User: How can a binder grip a site where acidic side chains and exposed backbone lie beside small greasy patches? The target is a DUF3887 domain-containing protein from Deinococcus wulumuqiensis, and the binder is a nanobody.

Target sequence: MAGLALAGCAPRASQTQAALPVTPLGEPEYRALIAPFSEDLQALGVQVERASVYRYTGTAPDAFAQATREFYQRYPGFCPLQGGFFAAENRPVFLTLAARGTEIRGFVYDQAERPRLPFAYFEGRSRETLGPAVCPPREGR

Starting nanobody: QVQLQESGGGLVQPGGSLRLSCAASGTFVRNNVLGWYRQAPGKERELVASIGLRGSTHYAESVEGRFTISRDNVKNTLYLQMNSLKPEDTAMYYCRDVLSGSWGQGTQVTVSS

Co-folded model of the target and the binder:
Amino acid sequence: MAGLALAGCAPRASQTQAALPVTPLGEPEYRALIAPFSEDLQALGVQVERASVYRYTGTAPDAFAQATREFYQRYPGFCPLQGGFFAAENRPVFLTLAARGTEIRGFVYDQAERPRLPFAYFEGRSRETLGPAVCPPREGR
Amino acid sequence: QVQLQESGGGLVQPGGSLRLSCAASGTFVRNNVLGWYRQAPGKERELVASIGLRGSTHYAESVEGRFTISRDNVKNTLYLQMNSLKPEDTAMYYCRDVLSGSWGQGTQVTVSS
């Protein structure tokens, strides 16, 4: 797996949403989280260029839904890939991909019932176009 | 809903060739990201080759130059041509519709003298 720039110094794409209660994590936690999907990302021709990795520290019962909403708000203009939802074989870990042309945005999340498990947003590119060049912005969802 | 069925595995001597097929239903190979994966005893499943939406291909380093992935849009079938086979190519081979996550049941390839 190619080297990964963590917390790539980029600010959030939008400042209009409430931040999730999270603690930032590093590359070892990202590697563990994404590992079940590495072969599929290769098959899709996706190379990850940057990731932000977090542990949820709140008490909300729907932390996954909140993180999913933040993902789409963070990356307006990206369309979810048709069939671009992936589940790990032996863990409740899931990956969602969205694309704009060859630009890829990803969300990987551990859905174990323990709210302190990690999740990540990542940015990358694909070898082939995987989504439309123009996708309506997603607002509020 | 997506159904994938592999065929064409078997026993072959080193240096030999096999052609694997994966018949698809409930999806179309022409507008999909498809892959061949393999799993040898005691090892994790690994990507062997993939073909993308626009026909670009990717190969694992260990098989590049020997294996060729292709698809037939009329027959709705994915293929893997395996040439110059080696004992280390022995594995169960699976086709996968990568975007849907669907797997075939697998076909055994055994390379042995």

Model: It has to cover the nonpolar surface while replacing the hydrogen bonds that polar groups otherwise make with water. All structures and binding outcomes here are computed predictions, not measurements. Numbering is sequential along each chain, not by an antibody scheme.

At the start, the binder's Y37 and R96 engage D40 on a target helix, while its V33, L47, S50, V98 and L99 lie along that helix. The binder's CDR2 loop hydrogen-bonds to E128 in a target loop.

User: In CDR2, binder R54 rests against target E128 and bonds to it through the backbone. Is the R54Q variant predicted to improve on the starting design?

Model: Yes, a large improvement, so it becomes the current lead. Q54 keeps both contacts and adds a hydrogen bond to the backbone of target T129. The shorter, neutral amide probably fits this loop better than arginine does.

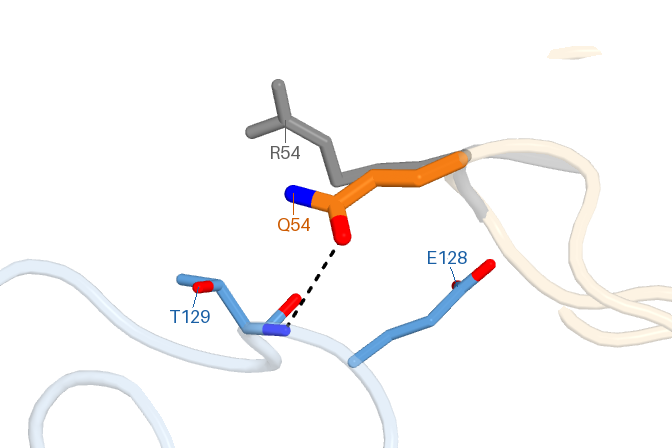
R54Q near target E128 and T129, with the old side chain gray, the new one orange and target residues blue. Dashes in these pictures mark polar contacts in a single prediction; the text goes by what most predictions agree on, which may be fewer bonds.

User: Binder V98, in CDR3, sits against target D40, A43 and L44. If the current lead acquires V98I, which way does binding move?

Model: Most likely downward, and sharply. No reliable bound arrangement emerges. Isoleucine adds just one carbon, which suggests there is little spare room against the helix.

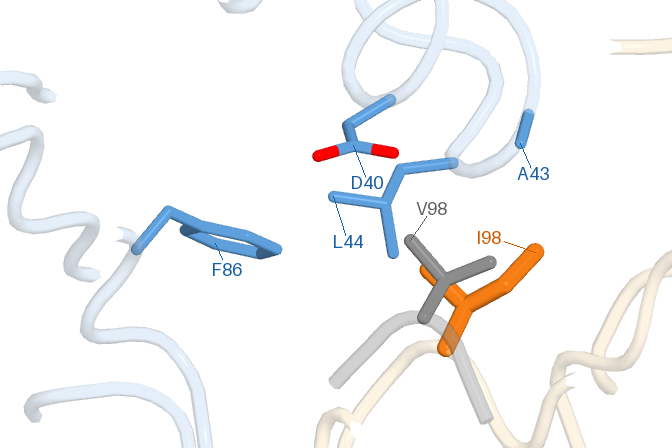
V98I beside target D40, A43, L44 and F86.

User: Binder S56, in CDR2, touches and hydrogen-bonds to target R127 and E128, and its backbone also bonds to E128. Up, down or flat: what is predicted for binding with S56P?

Model: Far down, with no dependable placement on the target. Proline lacks both the hydroxyl and the backbone NH, and it restricts the loop's shape. Any of these could disrupt the bonding network.

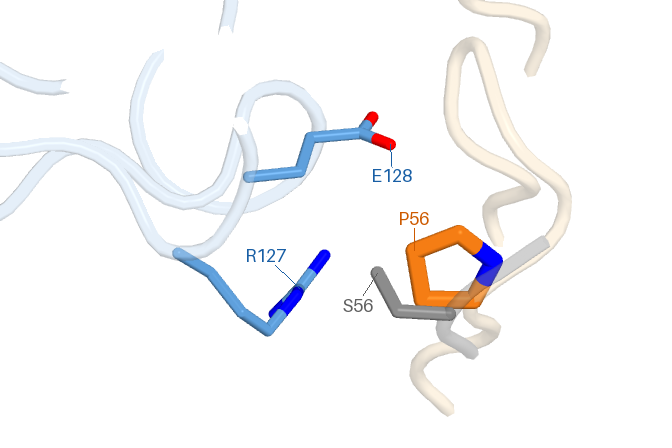
S56P beside target R127 and E128.

User: Evaluate S56G at that same serine: better binder, worse or equivalent?

Model: A worse binder, as modelled. The backbone bond to target E128 survives, but the side-chain contacts vanish. Binder L53 gains contact with target L130, while binder L99 leaves target L44. Serine's side chain seems to contribute, and glycine may also make the loop too flexible.

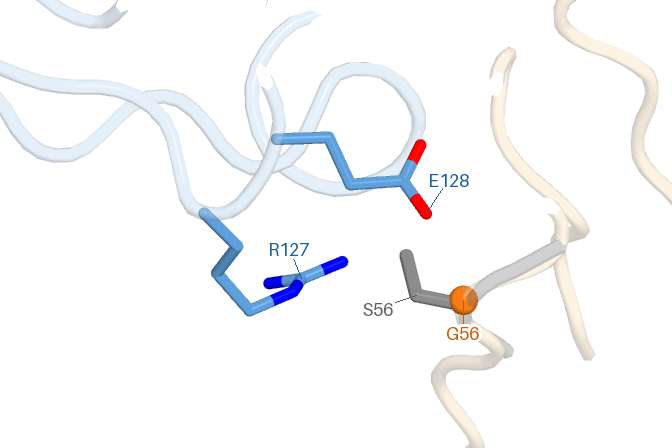
S56G with target R127 and E128.

User: Binder H58, in CDR2, only grazes target Q42 and R127. Would you expect H58Y to loosen the hold?

Model: No, the predicted hold tightens, and the swap joins the current lead. Y58 lies against target Q42, probably helped by its larger ring. Elsewhere, binder N31 reaches target L130, while binder Q54 and S56 lose their hydrogen bonds to target T129 and R127. A design can apparently improve without those two bonds.

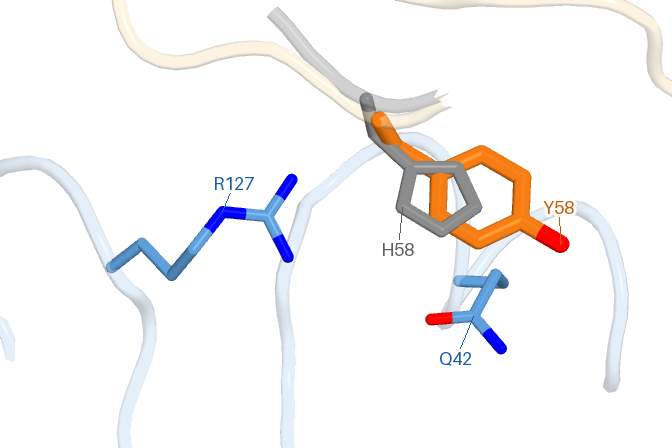
H58Y beside target Q42 and R127.

User: Binder R30 in CDR1 brushes target Q82, while binder N32 in CDR1 and G101 in CDR3 make no lasting contact. Would you expect R30S/N32S/G101K to destabilise the complex?

Model: No, the complex is predicted to be more stable, and all three swaps carry forward. Neither serine holds a contact, but K101 hydrogen-bonds to the backbone of target G83 and F85 and leans on F86. Binder V98 also reaches F86, leaving target A43. The bonds to target T129 and R127 return, and binder N31 leaves target L130. Lysine looks like the contributor, but this variant alone cannot separate the three.

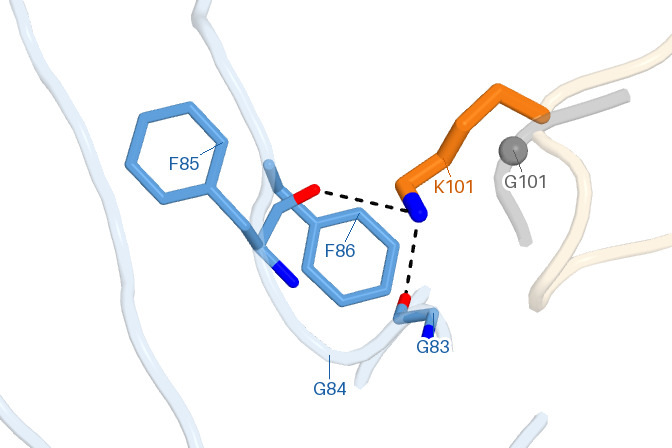
G101K with target G83, G84, F85 and F86.

User: Is K101G, which removes only that lysine from beside target G83, F85 and F86, predicted to improve on the current lead?

Model: No, a step backward. Position 101 loses its contacts, and binder V98 and L99 part from target F86 and G83, respectively. This isolates a contribution from lysine, whose amine probably suits backbone carbonyls while its carbon chain covers the aromatic ring.

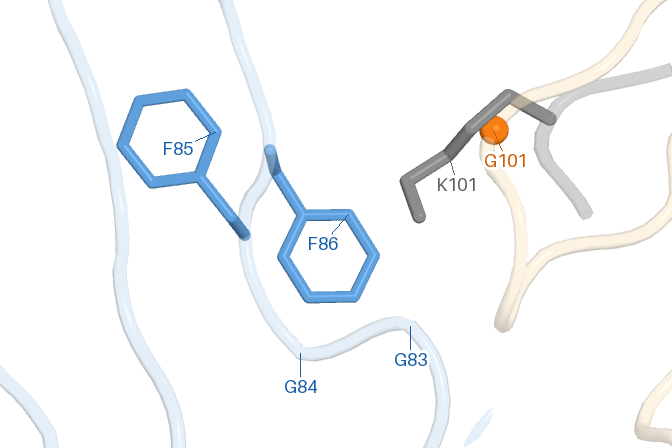
K101G with target G83, G84, F85 and F86.

User: Binder S56 again bonds to both target R127 and E128. Supposing the current lead takes on S56N, where does binding go?

Model: Downward, by prediction. N56 still touches both residues and bonds to E128, but loses the hydrogen bond to R127. Asparagine may place its polar atoms less well than the compact serine.

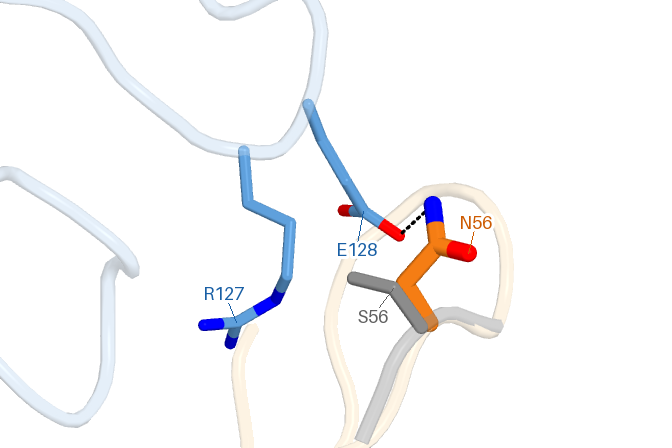
S56N beside target R127 and E128.

User: In the binder's CDR2, G52 skims target E128, L53 bonds to it through the backbone, and T57 skims target R127. Up, down or flat for G52L/L53I/T57E?

Model: Predicted binding goes down. Binder L52 meets target L44 and E128, I53 keeps its backbone bond, and E57 makes one to target R127. However, binder Q54 loses its bond to target T129, and binder S56 loses hold of R127. The new contacts may come at the cost of the loop's fit, though no single swap can be blamed.

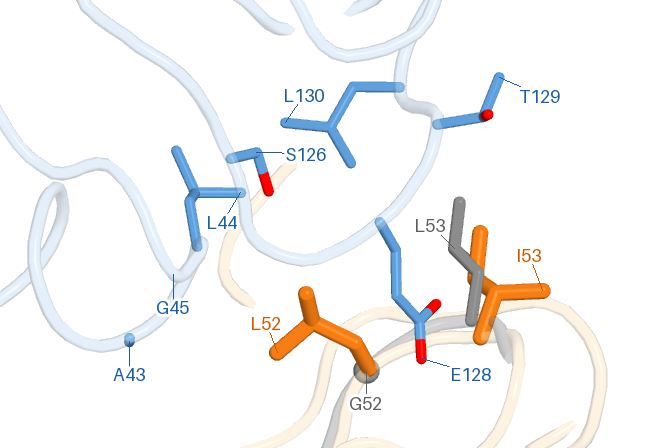
G52L/L53I among target A43, L44, E128, T129 and L130.

User: Binder G55, also in CDR2, uses its backbone to bond to target E128. Does G55Y make a better, worse or equivalent binder?

Model: Worse, in the prediction. Y55 keeps that bond, but its ring gains no contact, and neighbouring S56 separates from target R127. Glycine may allow a turn that a bulky residue distorts.

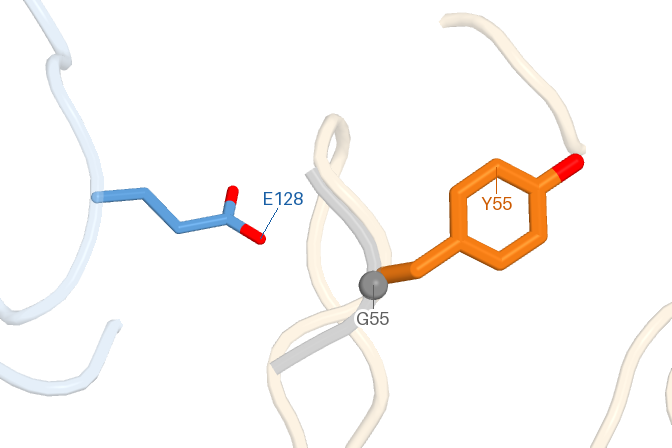
G55Y beside target E128.

User: Binder G52 is just within reach of target E128, binder Y58 lies on target Q42, and binder V98 contacts target D40, L44 and F86. Would G52I/Y58K/V98D loosen the hold?

Model: Yes, it is expected to loosen greatly, and no convincing complex appears. Aspartate at 98 would put a negative charge beside target D40 and nonpolar surface. That is a plausible cause, but the other swaps may share responsibility.

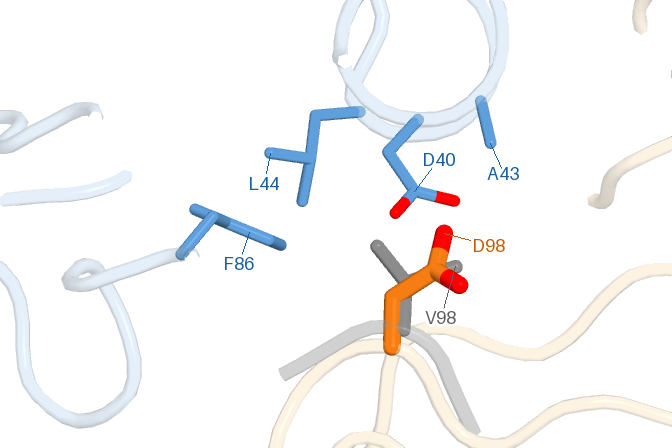
V98D laid onto the earlier design's pose, with target D40, A43, L44 and F86.

User: Binder S50, in CDR2, touches target A43 and hydrogen-bonds to its backbone. Would S50L/G55S/V98G, which also changes the glycine by target E128 and the valine on the helix, destabilise the complex?

Model: Yes, the modelled complex is strongly destabilised, with no trustworthy pose to inspect. Leucine cannot replace the hydroxyl's bond, and glycine at 98 would leave a gap, but the individual effects remain unresolved.

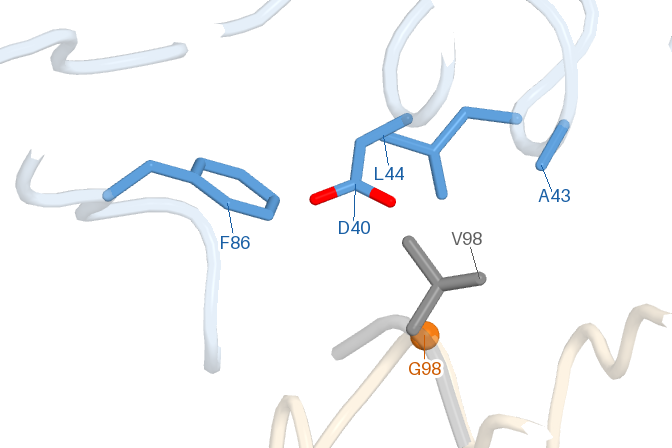
V98G laid onto the earlier design's pose, near target D40, A43, L44 and F86.

User: Binder V33 in CDR1 touches target L44, binder S56 bonds to target R127 and E128, and binder L99 in CDR3 touches target L44 and G83. Is V33E/S56Y/L99R a predicted improvement?

Model: No, a large step backward, leaving the binder's position uncertain. Two charges replace nonpolar cover on target L44, and a large ring replaces a small serine. Either kind of change could hurt.

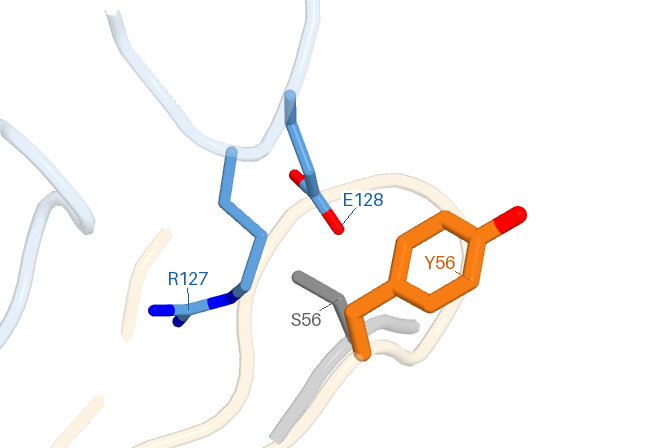
S56Y laid onto the earlier design's pose, beside target R127 and E128.

User: Binder Y58 rests on target Q42. If the current lead reverts through Y58H, which direction does binding take?

Model: Probably neither: the prediction is about flat, and the current lead keeps Y58. Histidine again only brushes target Q42 and R127. Tyrosine's earlier advantage may depend on the surrounding sequence, but the contacts do not explain why.

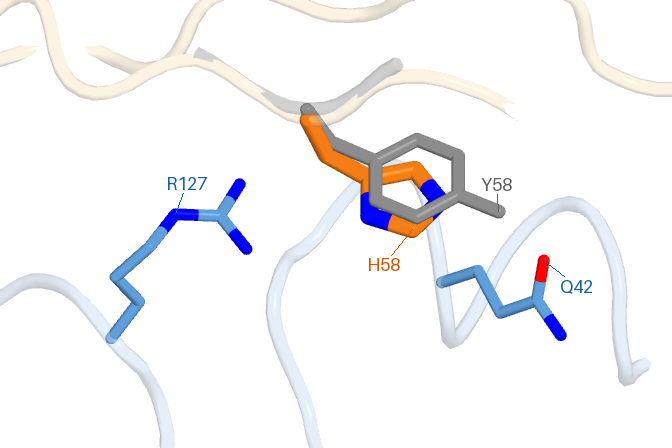
Y58H with target Q42 and R127.

User: Binder S32 has no stable contact, binder Q54 engages target E128 and T129, and binder K101 engages target G83, F85 and F86. Up, down or flat for S32N/Q54R/K101R?

Model: Computed binding goes far down. R101 keeps the backbone bonds and makes broader contact, while N32 still makes none. R54 loses the bond to target T129, and binder L99 leaves target G83. Given the earlier gain from R54Q, its reversal is the leading suspect, though arginine at 101 is not cleared.

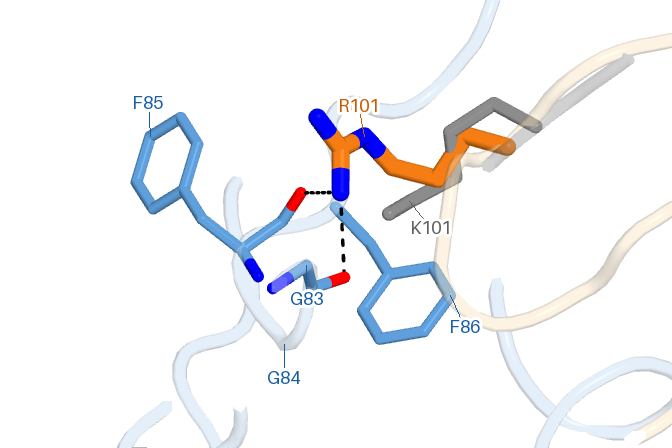
K101R with target G83, G84, F85 and F86.

User: Binder S50 sits on target A43 and bonds to its backbone. How does S50D rate: better, worse or equivalent?

Model: A much worse predicted binder, without a credible docked arrangement. Serine can donate a hydrogen bond to a backbone carbonyl, whereas charged aspartate cannot. Burying that charge against an acidic helix is probably costly too.

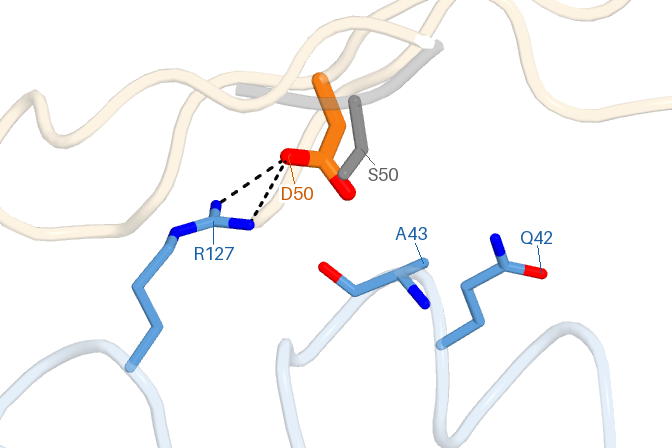
S50D near target Q42, A43 and R127.

User: Binder V33 touches only target L44. Would you expect V33W to loosen the hold?

Model: Yes, the modelled hold loosens. W33 bonds to the backbone of target A43 and spreads across A43, L44, R127, E128 and L130. Binder S50 and the S56 backbone gain bonds to target R127, while binder Q54 loses its bond to target T129. The contacts alone do not explain the decline, though the bulky ring may strain the fit.

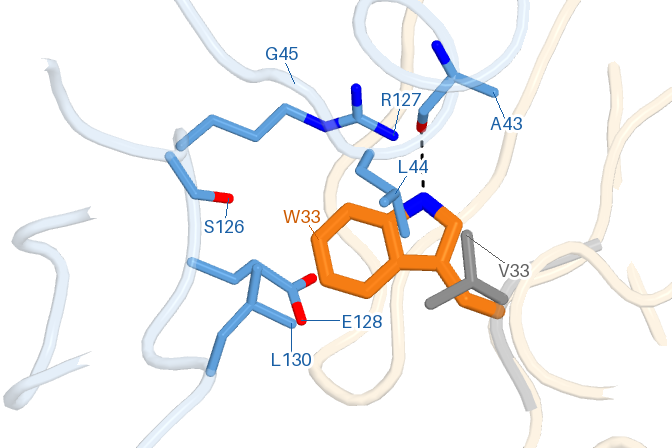
V33W among target A43, L44, R127, E128 and L130.

User: Which design comes out best overall?

Model: The one carrying R30S/N32S/R54Q/H58Y/G101K. It is predicted to bind far better than the start, with a confidently modelled interface.

Final nanobody: QVQLQESGGGLVQPGGSLRLSCAASGTFVSNSVLGWYRQAPGKERELVASIGLQGSTYYAESVEGRFTISRDNVKNTLYLQMNSLKPEDTAMYYCRDVLSKSWGQGTQVTVSS

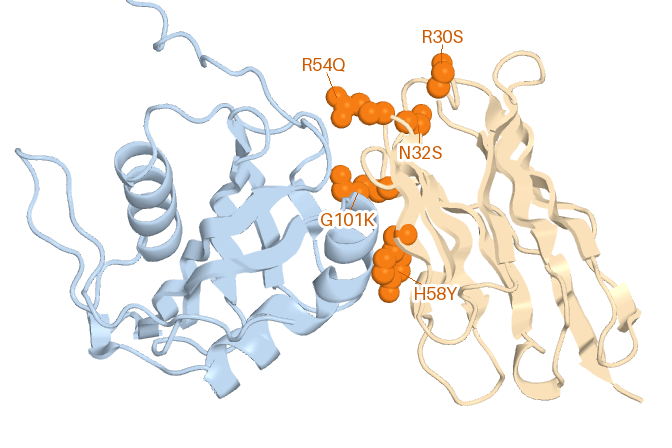
The whole final complex, with the target pale blue, the binder pale orange and side chains that differ from the start as orange spheres.

User: What does this target want from a binder?

Model: Along the target helix, the predictions favor modest nonpolar side chains around L44, supplied by binder V33, V98 and L99, and a small hydrogen-bond donor at binder 50. Binder Y37 and R96 pair with target D40, and binder L47 lies along the helix, though no variant tests these three.

At the target's R127 to T129 loop, they favor backbone bonding from CDR2, with glutamine at binder 54, glycine at 55 and serine at 56. At target G83 to F86, they favor lysine at binder 101. Tyrosine at binder 58 helps in one background only, and the serines at 30 and 32 have no demonstrated benefit of their own.

The predictions argue against extra bulk at binder 33, 55 or 98, aspartate at 50, and replacing S56. Charges around target L44 also look risky, although they appear only in combined swaps. Overall, they favor side chains sized to their space and able to bond to exposed target backbone over larger ones that simply touch more surface.